# Swapping side chains on a minibinder for 6-carboxy-5,6,7,8-tetrahydropterin synthase

The target is 6-carboxy-5,6,7,8-tetrahydropterin synthase from Bdellovibrionales.

Target sequence: MNTLIELTDSFSAAHLYHQPKWDQAKNDQEFGRCHTPHGHGHNYRVEVLFQAPPSLQTLEQGESSPELKTHQEALHEETRRLDHEHLNFVIPEFKNIVPTTENIARVLMERLQARKLPWAPTRLRLYEMNDLWVEVLA

Starting minibinder: MPIRVERVRRLSDNRAEVRLRLASGQTVDLEAEFEGDNFIVRLPKGIPEELRADLASILDELMVKVRLALDLLPDPDSEIVFPAQ

In silico complex, binder last:
């Protein structure tokens, strides 16, 4: 039995469904109604499941105990890097990758994994709207 | 007085609402869920620092009591209250 702790955060960001390597006609063909010339913003909500340590006794044996605060701060730092930004123009990963909800979720998961946290992120759900979300697995 | 599980209320076959009683006397309600081989603890916003610091210490009691309650409770919204000892 694995014990998972769900941590949540939110951020606001704008994006365009636009592949910069394609001309206008190709973008219109591939993205259709999702391709608007001005883009738009969303209030994203993220939920991440972190795998808690398998034994509390292991944590109490003089090892540095990972705190809930450490993991919440790590999640917050990653969402802060996206917050109030236009993803296409200012976020390095989205220079050549369309910031779809799925790609945003994948970038967030990859950044969390790169932190090598004591509680590994195992599942990330990113809500673009309450009824429109994607989920990525570690 | 350590943090303890005070009450478990059944939400579904695998989900429960749990009330924790903190040493301060404050209560916190959270949701817990069994999903396959996973036990998921879903924290509310703004949990007290006391719980934030001590959450790890309650995880085993939480899992055991939620499992017990879901096995024993027949219907949604029924509950078990665990007395202080």

Every structure here, and every gain, loss or tie in binding, is computed rather than measured.

## Round 1: Ile40Leu and Val41Asn

Both swaps fall in the binder's fourth strand. Ile40 rests against the target's Leu4 and Leu49, while Val41 touches target Ile5 and forms backbone hydrogen bonds with Leu4 and Glu6.

The predicted outcome is a loss of binding, so the starting sequence remains the working design. The binder moves to a different pose, where neither new residue holds a steady contact. Isoleucine and valine are beta-branched and suit strands, so losing both may loosen the pairing with the target's strand.

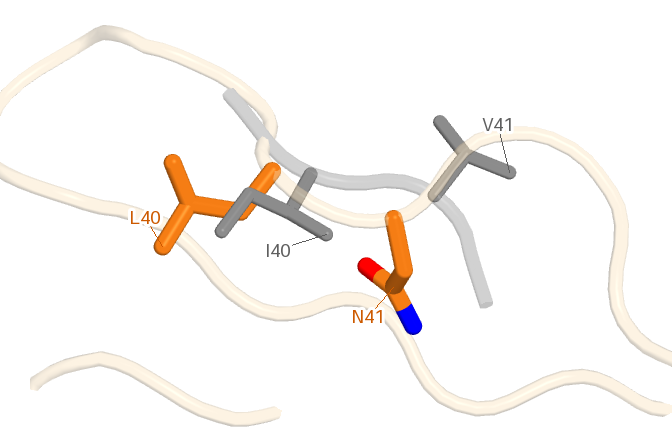
Val41Asn and Ile40Leu, with the old binder laid onto the new pose, old side chains gray and new ones orange; target residues, blue in close-ups, are too distant to draw. Dashes in these pictures mark polar contacts in a single prediction; some don't hold up in repeat predictions, and the text doesn't count them.

## Round 2: Glu35Met, Asp37Arg and Val41Ala

Glu35, in the binder's third strand, forms a salt bridge with target Arg123. Loop residue Asp37 bonds to target Asn2 backbone to backbone, and Val41 covers target Ile5.

Think of this trio as a large predicted downgrade, and it is dropped. The binder can no longer be placed with confidence. Losing a charge pair and some nonpolar cover together could explain that, though no single swap can be blamed.

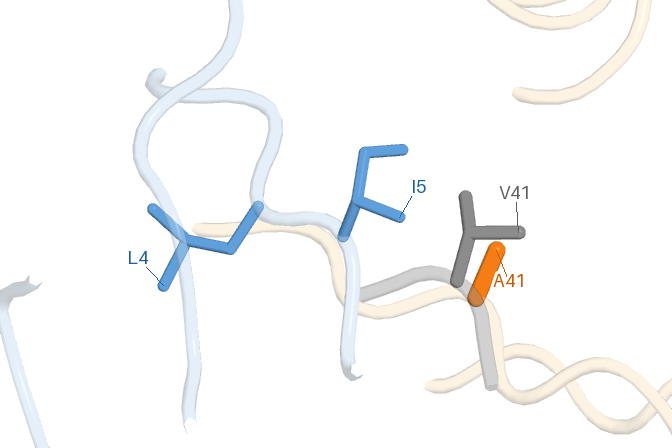
Val41Ala beside target Leu4 and Ile5, with the variant laid onto the earlier pose.

## Round 3: Leu55Phe

Leu55, on the binder's first helix, leans against the target's Ile5 and Leu68.

Relative to the working design, Leu55Phe is predicted to be beneficial for binding, and it carries forward. Phenylalanine keeps the same partners, and binder Arg52 gains a contact with target Lys69. The larger ring probably fills the nonpolar space between the target's strand and helix more completely.

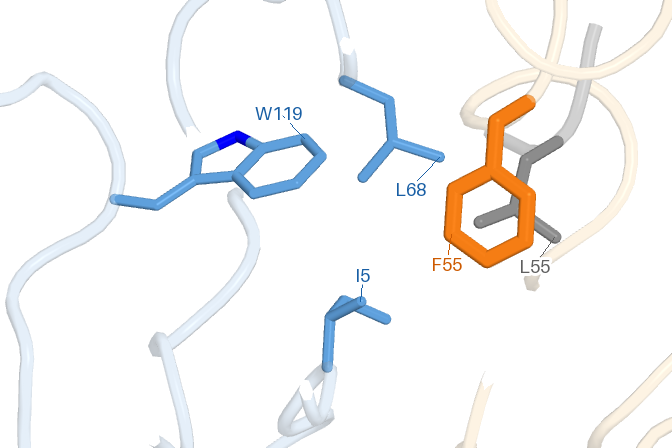
Leu55Phe with target Ile5, Leu68 and Trp119.

## Round 4: Leu43Arg

Leu43, in the loop after the binder's fourth strand, also touches target Ile5 and Leu68.

The computed outcome is a large loss of binding, so leucine stays. Arginine makes a backbone hydrogen bond with target Glu6, touches Leu7 and hydrogen-bonds to Gln72, but it gives up Ile5 and Leu68. The new polar bonds apparently cannot pay for leaving that greasy patch.

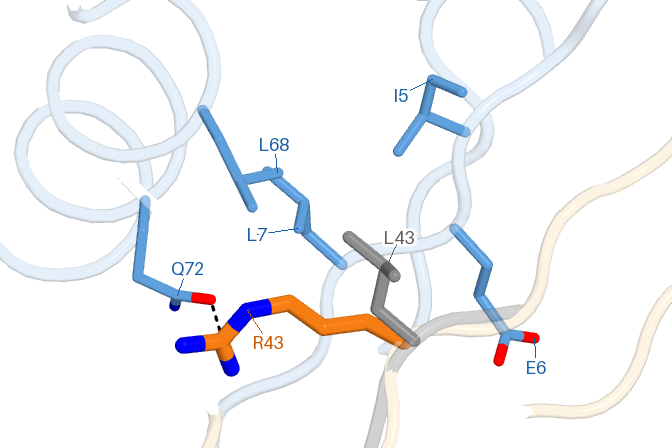
Leu43Arg among target Ile5, Glu6, Leu7, Leu68 and Gln72.

## Round 5: Phe34Asp, Arg42Ile and Phe55Tyr

In the binder's strands, Phe34 touches target Met1 and Arg42 forms a salt bridge with target Glu6. On the helix, Phe55 covers target Ile5 and Leu68.

Think of these swaps as a steep downgrade to modelled binding, with none kept. The pose changes: Asp34 has no steady partner, Ile42 meets target Glu102 and Val134, and Tyr55 hydrogen-bonds to target Glu135. Removing a salt bridge while adding polar groups at nonpolar contacts may make the original site less attractive.

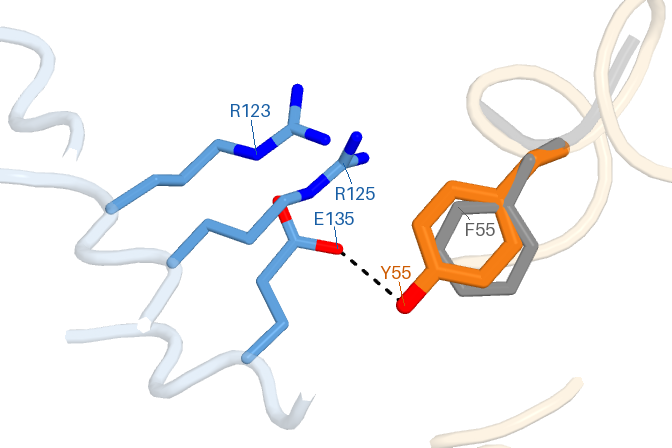
Phe55Tyr with target Arg123, Arg125 and Glu135, the old binder laid onto the new pose.

## Round 6: Asp37Ser, Asn38Asp and Ala53Pro

Binder Asp37 and its strand neighbor Asn38 hydrogen-bond to target Asn2, and Asn38 also touches target Leu4. Ala53, on the helix, has no steady contact.

This set is predicted to be strongly detrimental, and the working design stands. Ser37 and Asp38 keep the old contacts, and Pro53 grazes target Ser65. Binder Ile47 gains target Leu68, while binder Met63 loses target Met1. These modest changes do not explain the drop, though proline may strain the helix here.

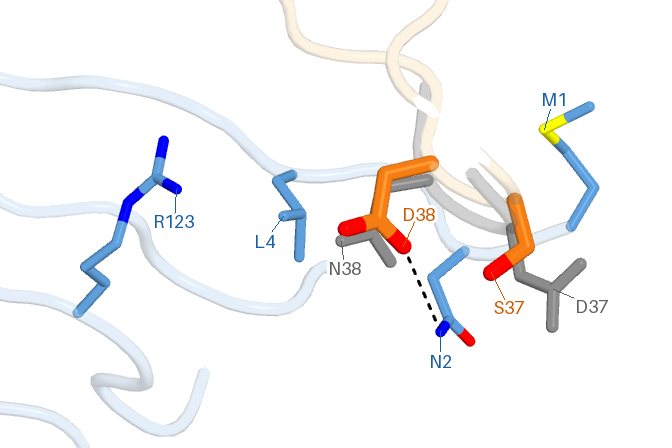
Asn38Asp and Asp37Ser with target Met1, Asn2, Leu4 and Arg123.

## Round 7: Pro44Gly, Glu49Ala and Ala53Gly

The binder's loop residue Pro44 and helix residue Ala53 have no steady partners, and Glu49, also on the helix, only brushes target Lys69.

The predicted outcome is no real change in binding, and the swaps are left behind. The glycines merely skim the target, and Ala49 makes no steady contact. Binder Leu43 gains target Glu6 and Leu7, and binder Lys45 hydrogen-bonds to target Ser10. The cost of glycine's flexibility may offset those additions.

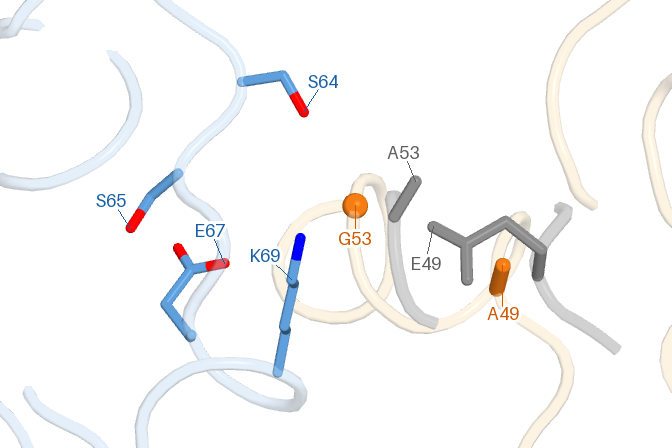
Ala53Gly and Glu49Ala with target Ser64, Ser65, Glu67 and Lys69.

## Round 8: Arg52Ile and Ala56Thr

On the binder's helix, Arg52 lies against target Leu68 and Lys69, while Ala56 just reaches target Leu56 and Ser65.

Think of the pair as a predicted upgrade, and both join the working design. Ile52 keeps arginine's partners and adds target Gln72, and Thr56 settles against target Ser65 and Trp119. Binder Leu43 picks up target Leu7 and a backbone bond to Glu6. A snugger helix could be responsible, as could removing a positive charge near target Lys69.

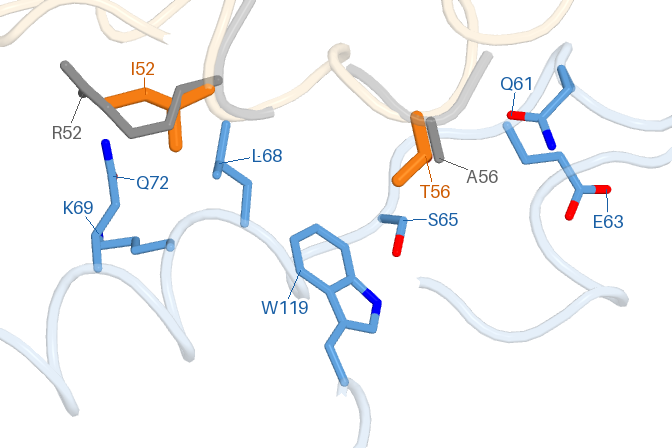
Arg52Ile and Ala56Thr with target residues including Ser65, Leu68, Lys69, Gln72 and Trp119.

## Round 9: Phe39Ala

Phe39, in the binder's fourth strand, touches target Met1 and makes backbone hydrogen bonds with Asn2 and Leu4.

Phe39Ala is expected to be detrimental to binding, so it is not kept. Alanine retains all those partners, so the contacts alone do not explain the loss. The ring may bury more surface or help support the binder's own fold.

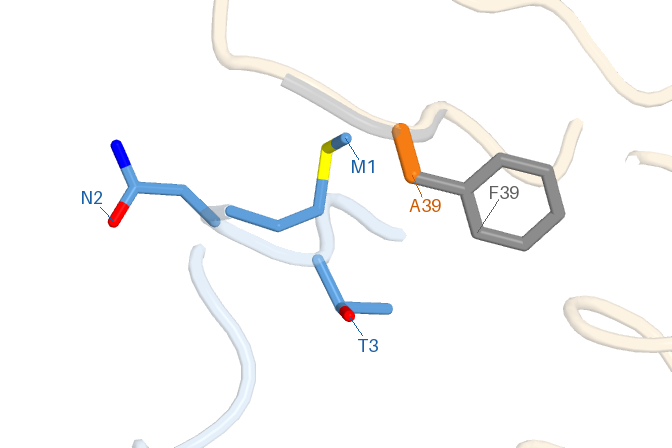
Phe39Ala with target Met1, Asn2 and Thr3.

## Round 10: Leu30Val

Leu30 sits in the binder's third strand without a steady target contact.

The computed outcome is essentially unchanged binding, and leucine stays. Valine finds no partner either, though binder Lys45 gains a salt bridge with target Asp9. A conservative swap outside the interface probably disturbs little.

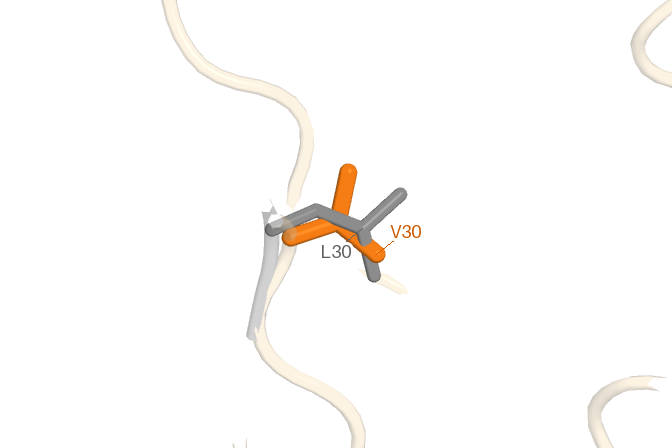
Leu30Val, with no target residue near enough to draw.

## Round 11: Phe34Ser, Val41Lys and Ile47Leu

Binder Phe34 touches target Met1, and Val41 pairs with the target's strand beside Ile5. The binder's loop residue Ile47 grazes target Leu68 and Gln72.

Think of this combination as a severe predicted downgrade, and it is discarded. No reliable pose emerges. Placing lysine's charge against nonpolar Ile5 is a plausible cause, but the other swaps may contribute.

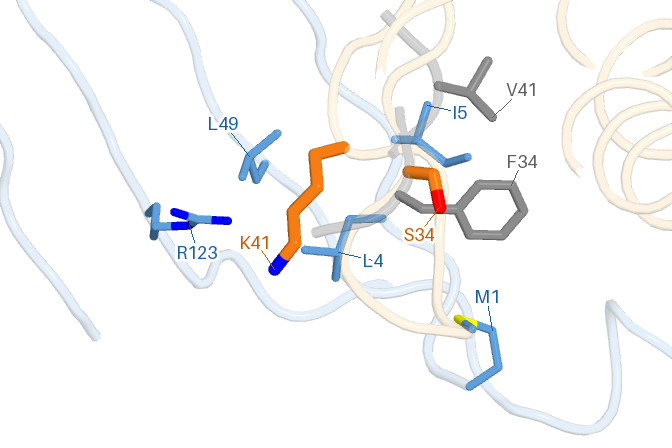
Val41Lys and Phe34Ser, laid onto the earlier pose, with target Met1, Leu4, Ile5, Leu49 and Arg123.

## Round 12: Asp37Ala, Phe39Val and Glu49Asp

Binder Asp37 and Phe39 hold the start of the target chain through backbone bonds, with Phe39 also touching target Met1. Glu49 brushes target Lys69.

The trio is predicted to be highly detrimental and goes no further. Ala37 and Val39 keep the old contacts, but Asp49 has no steady partner, and binder Leu59 loses target Thr3 and Ile5. A smaller residue at 39 might let the helix shift, although this round cannot isolate that.

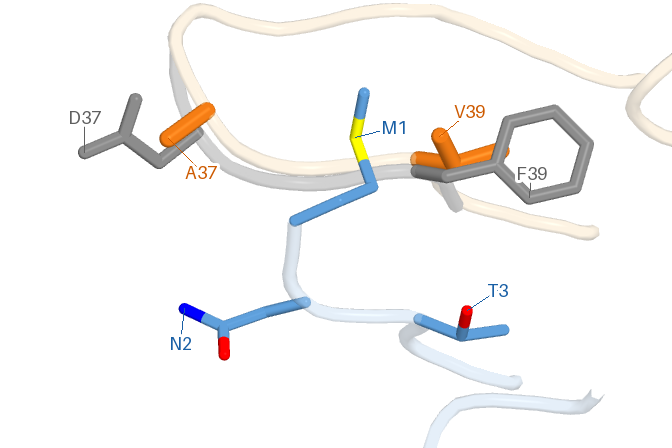
Phe39Val and Asp37Ala with target Met1, Asn2 and Thr3.

## Round 13: Ala53Glu

Ala53, on the binder's helix, only skims target Ser64 and Ser65.

The outcome is no real change in predicted binding, so alanine remains. Glutamate makes just a glancing contact with Ser65. Its charge probably stays in solvent, where it matters little.

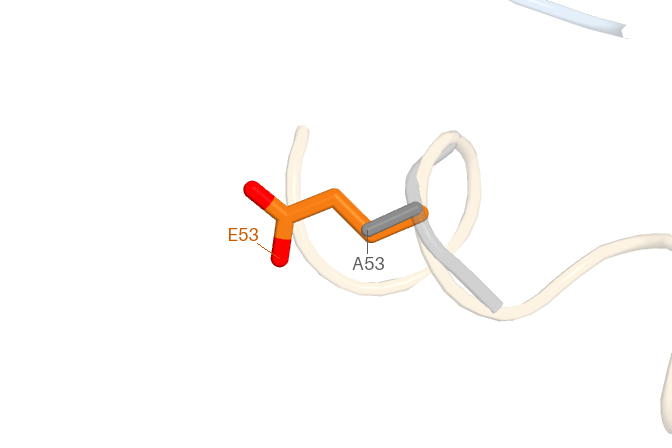
Ala53Glu, with no target residue close enough to appear.

## Round 14: Gly46Val, Thr56Pro and Val66Ala

Binder Thr56 rests against target Ser65 and Trp119. Gly46, in a loop, and Val66, on the helix, have no steady target contacts.

Think of this set as a computed upgrade, and all three carry forward. Pro56 nestles against the target's Leu56, Leu59 and Ser65, while Val46 and Ala66 remain without partners. The binder's own Leu59 trades target Thr3 and Ile5 for Leu56, and binder Phe34 leaves target Met1. Proline's nonpolar ring plausibly suits the target's leucines, but the other swaps could help indirectly.

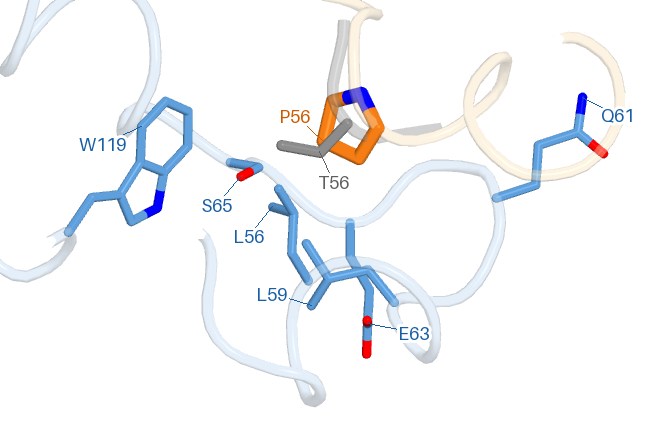
Thr56Pro with target residues including Leu56, Leu59, Ser65 and Trp119.

## Round 15: Phe39Arg, Leu59Met and Asp60Met

Binder Phe39 touches target Met1. On the binder's helix, Leu59 meets target Leu56 and Gln57, and Asp60 hydrogen-bonds to that glutamine.

These swaps are expected to be detrimental relative to the working design, which stays. Arg39 keeps the old contacts and adds a hydrogen bond to target Thr3. Met59 touches target Thr3, Ile5 and Leu56, Met60 has no steady partner, and binder Pro56 loses target Leu59. Letting go of Gln57 and losing the aromatic ring may outweigh the additions.

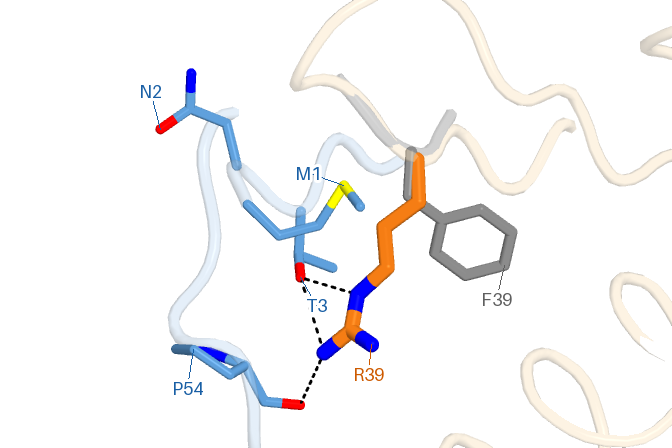
Phe39Arg with target Met1, Asn2, Thr3 and Pro54.

## Round 16: Phe39Ala and Asp54Tyr

Binder Phe39 still meets target Met1, Asn2 and Leu4, while the binder's helix residue Asp54 has no steady contact.

The modelled outcome is about the same binding, and neither swap is kept. Ala39 retains its position's partners, and Tyr54 lies along target Gly62, Glu63 and Ser64. Among other shifts, binder Pro56 trades target Leu56 and Leu59 for Leu68, and binder Glu49 loses a salt bridge with target Lys69. Tyrosine may offset the cost of Phe39Ala seen in round 9, though the working design has changed since then.

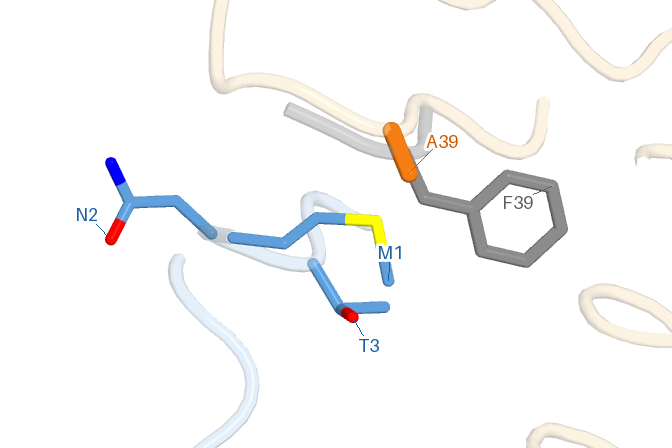
Phe39Ala beside target Met1, Asn2 and Thr3.

## Round 17: Lys45Glu

Lys45, in the loop before the binder's helix, hydrogen-bonds to target Ser10.

Lys45Glu is predicted to be neutral for binding, so lysine stays. Glutamate bonds to the side chain and backbone of target Ser10 and touches Thr8 and Asp9. Repulsion from Asp9's negative charge may cancel the benefit.

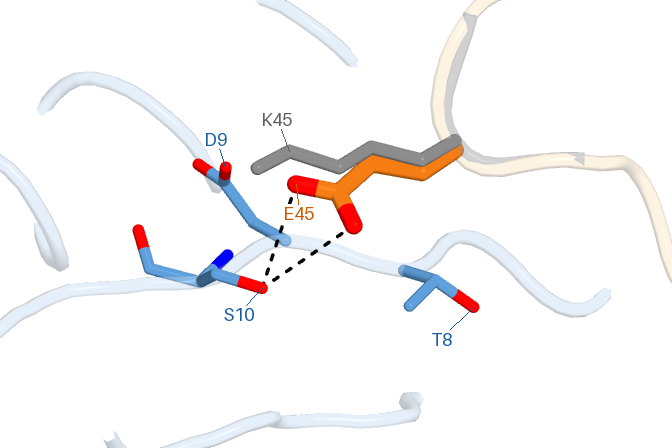
Lys45Glu with target Thr8, Asp9 and Ser10.

## The final design

The best design overall carries Gly46Val, Arg52Ile, Leu55Phe, Ala56Pro (by way of threonine) and Val66Ala. It is predicted to bind far better than the start, with a confidently modelled interface.

Final sequence: MPIRVERVRRLSDNRAEVRLRLASGQTVDLEAEFEGDNFIVRLPKVIPEELIADFPSILDELMVKARLALDLLPDPDSEIVFPAQ

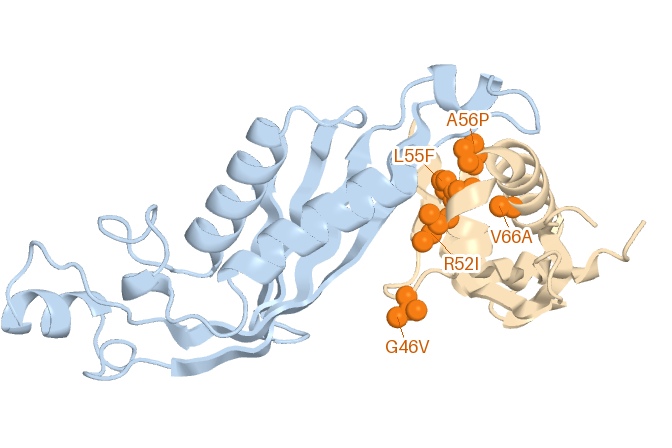
The final complex, with the target pale blue, the binder pale orange and side chains that differ from the start as orange spheres.

## What this target wants

The predictions favor a binder whose residues 37 to 43 pair, backbone to backbone, with target Asn2, Leu4 and Glu6. That stretch does best with an aromatic residue at 39, beta-branched nonpolar residues at 40 and 41, and leucine at 43, although 40 and 41 are never changed alone.

On the binder's helix, they favor nonpolar side chains: Phe55 against target Ile5 and Leu68, Ile52 along target Lys69, and Pro56 against target Leu56 and Leu59. Only Phe55's benefit is isolated by a single swap. Polar contacts complete the interface, with binder Glu35, Arg42 and Glu49 forming salt bridges to target Arg123, Glu6 and Lys69, and binder Lys45 and Asp60 hydrogen-bonding to target Ser10 and Gln57.

The predictions argue against arginine at binder position 43 and against simply removing the ring at 39. Combined swaps also cast suspicion on small or polar residues at 41 and proline at 53. Extra hydrogen bonds do not guarantee better predicted binding, especially when they come at the expense of covering the target's Ile5 and Leu68.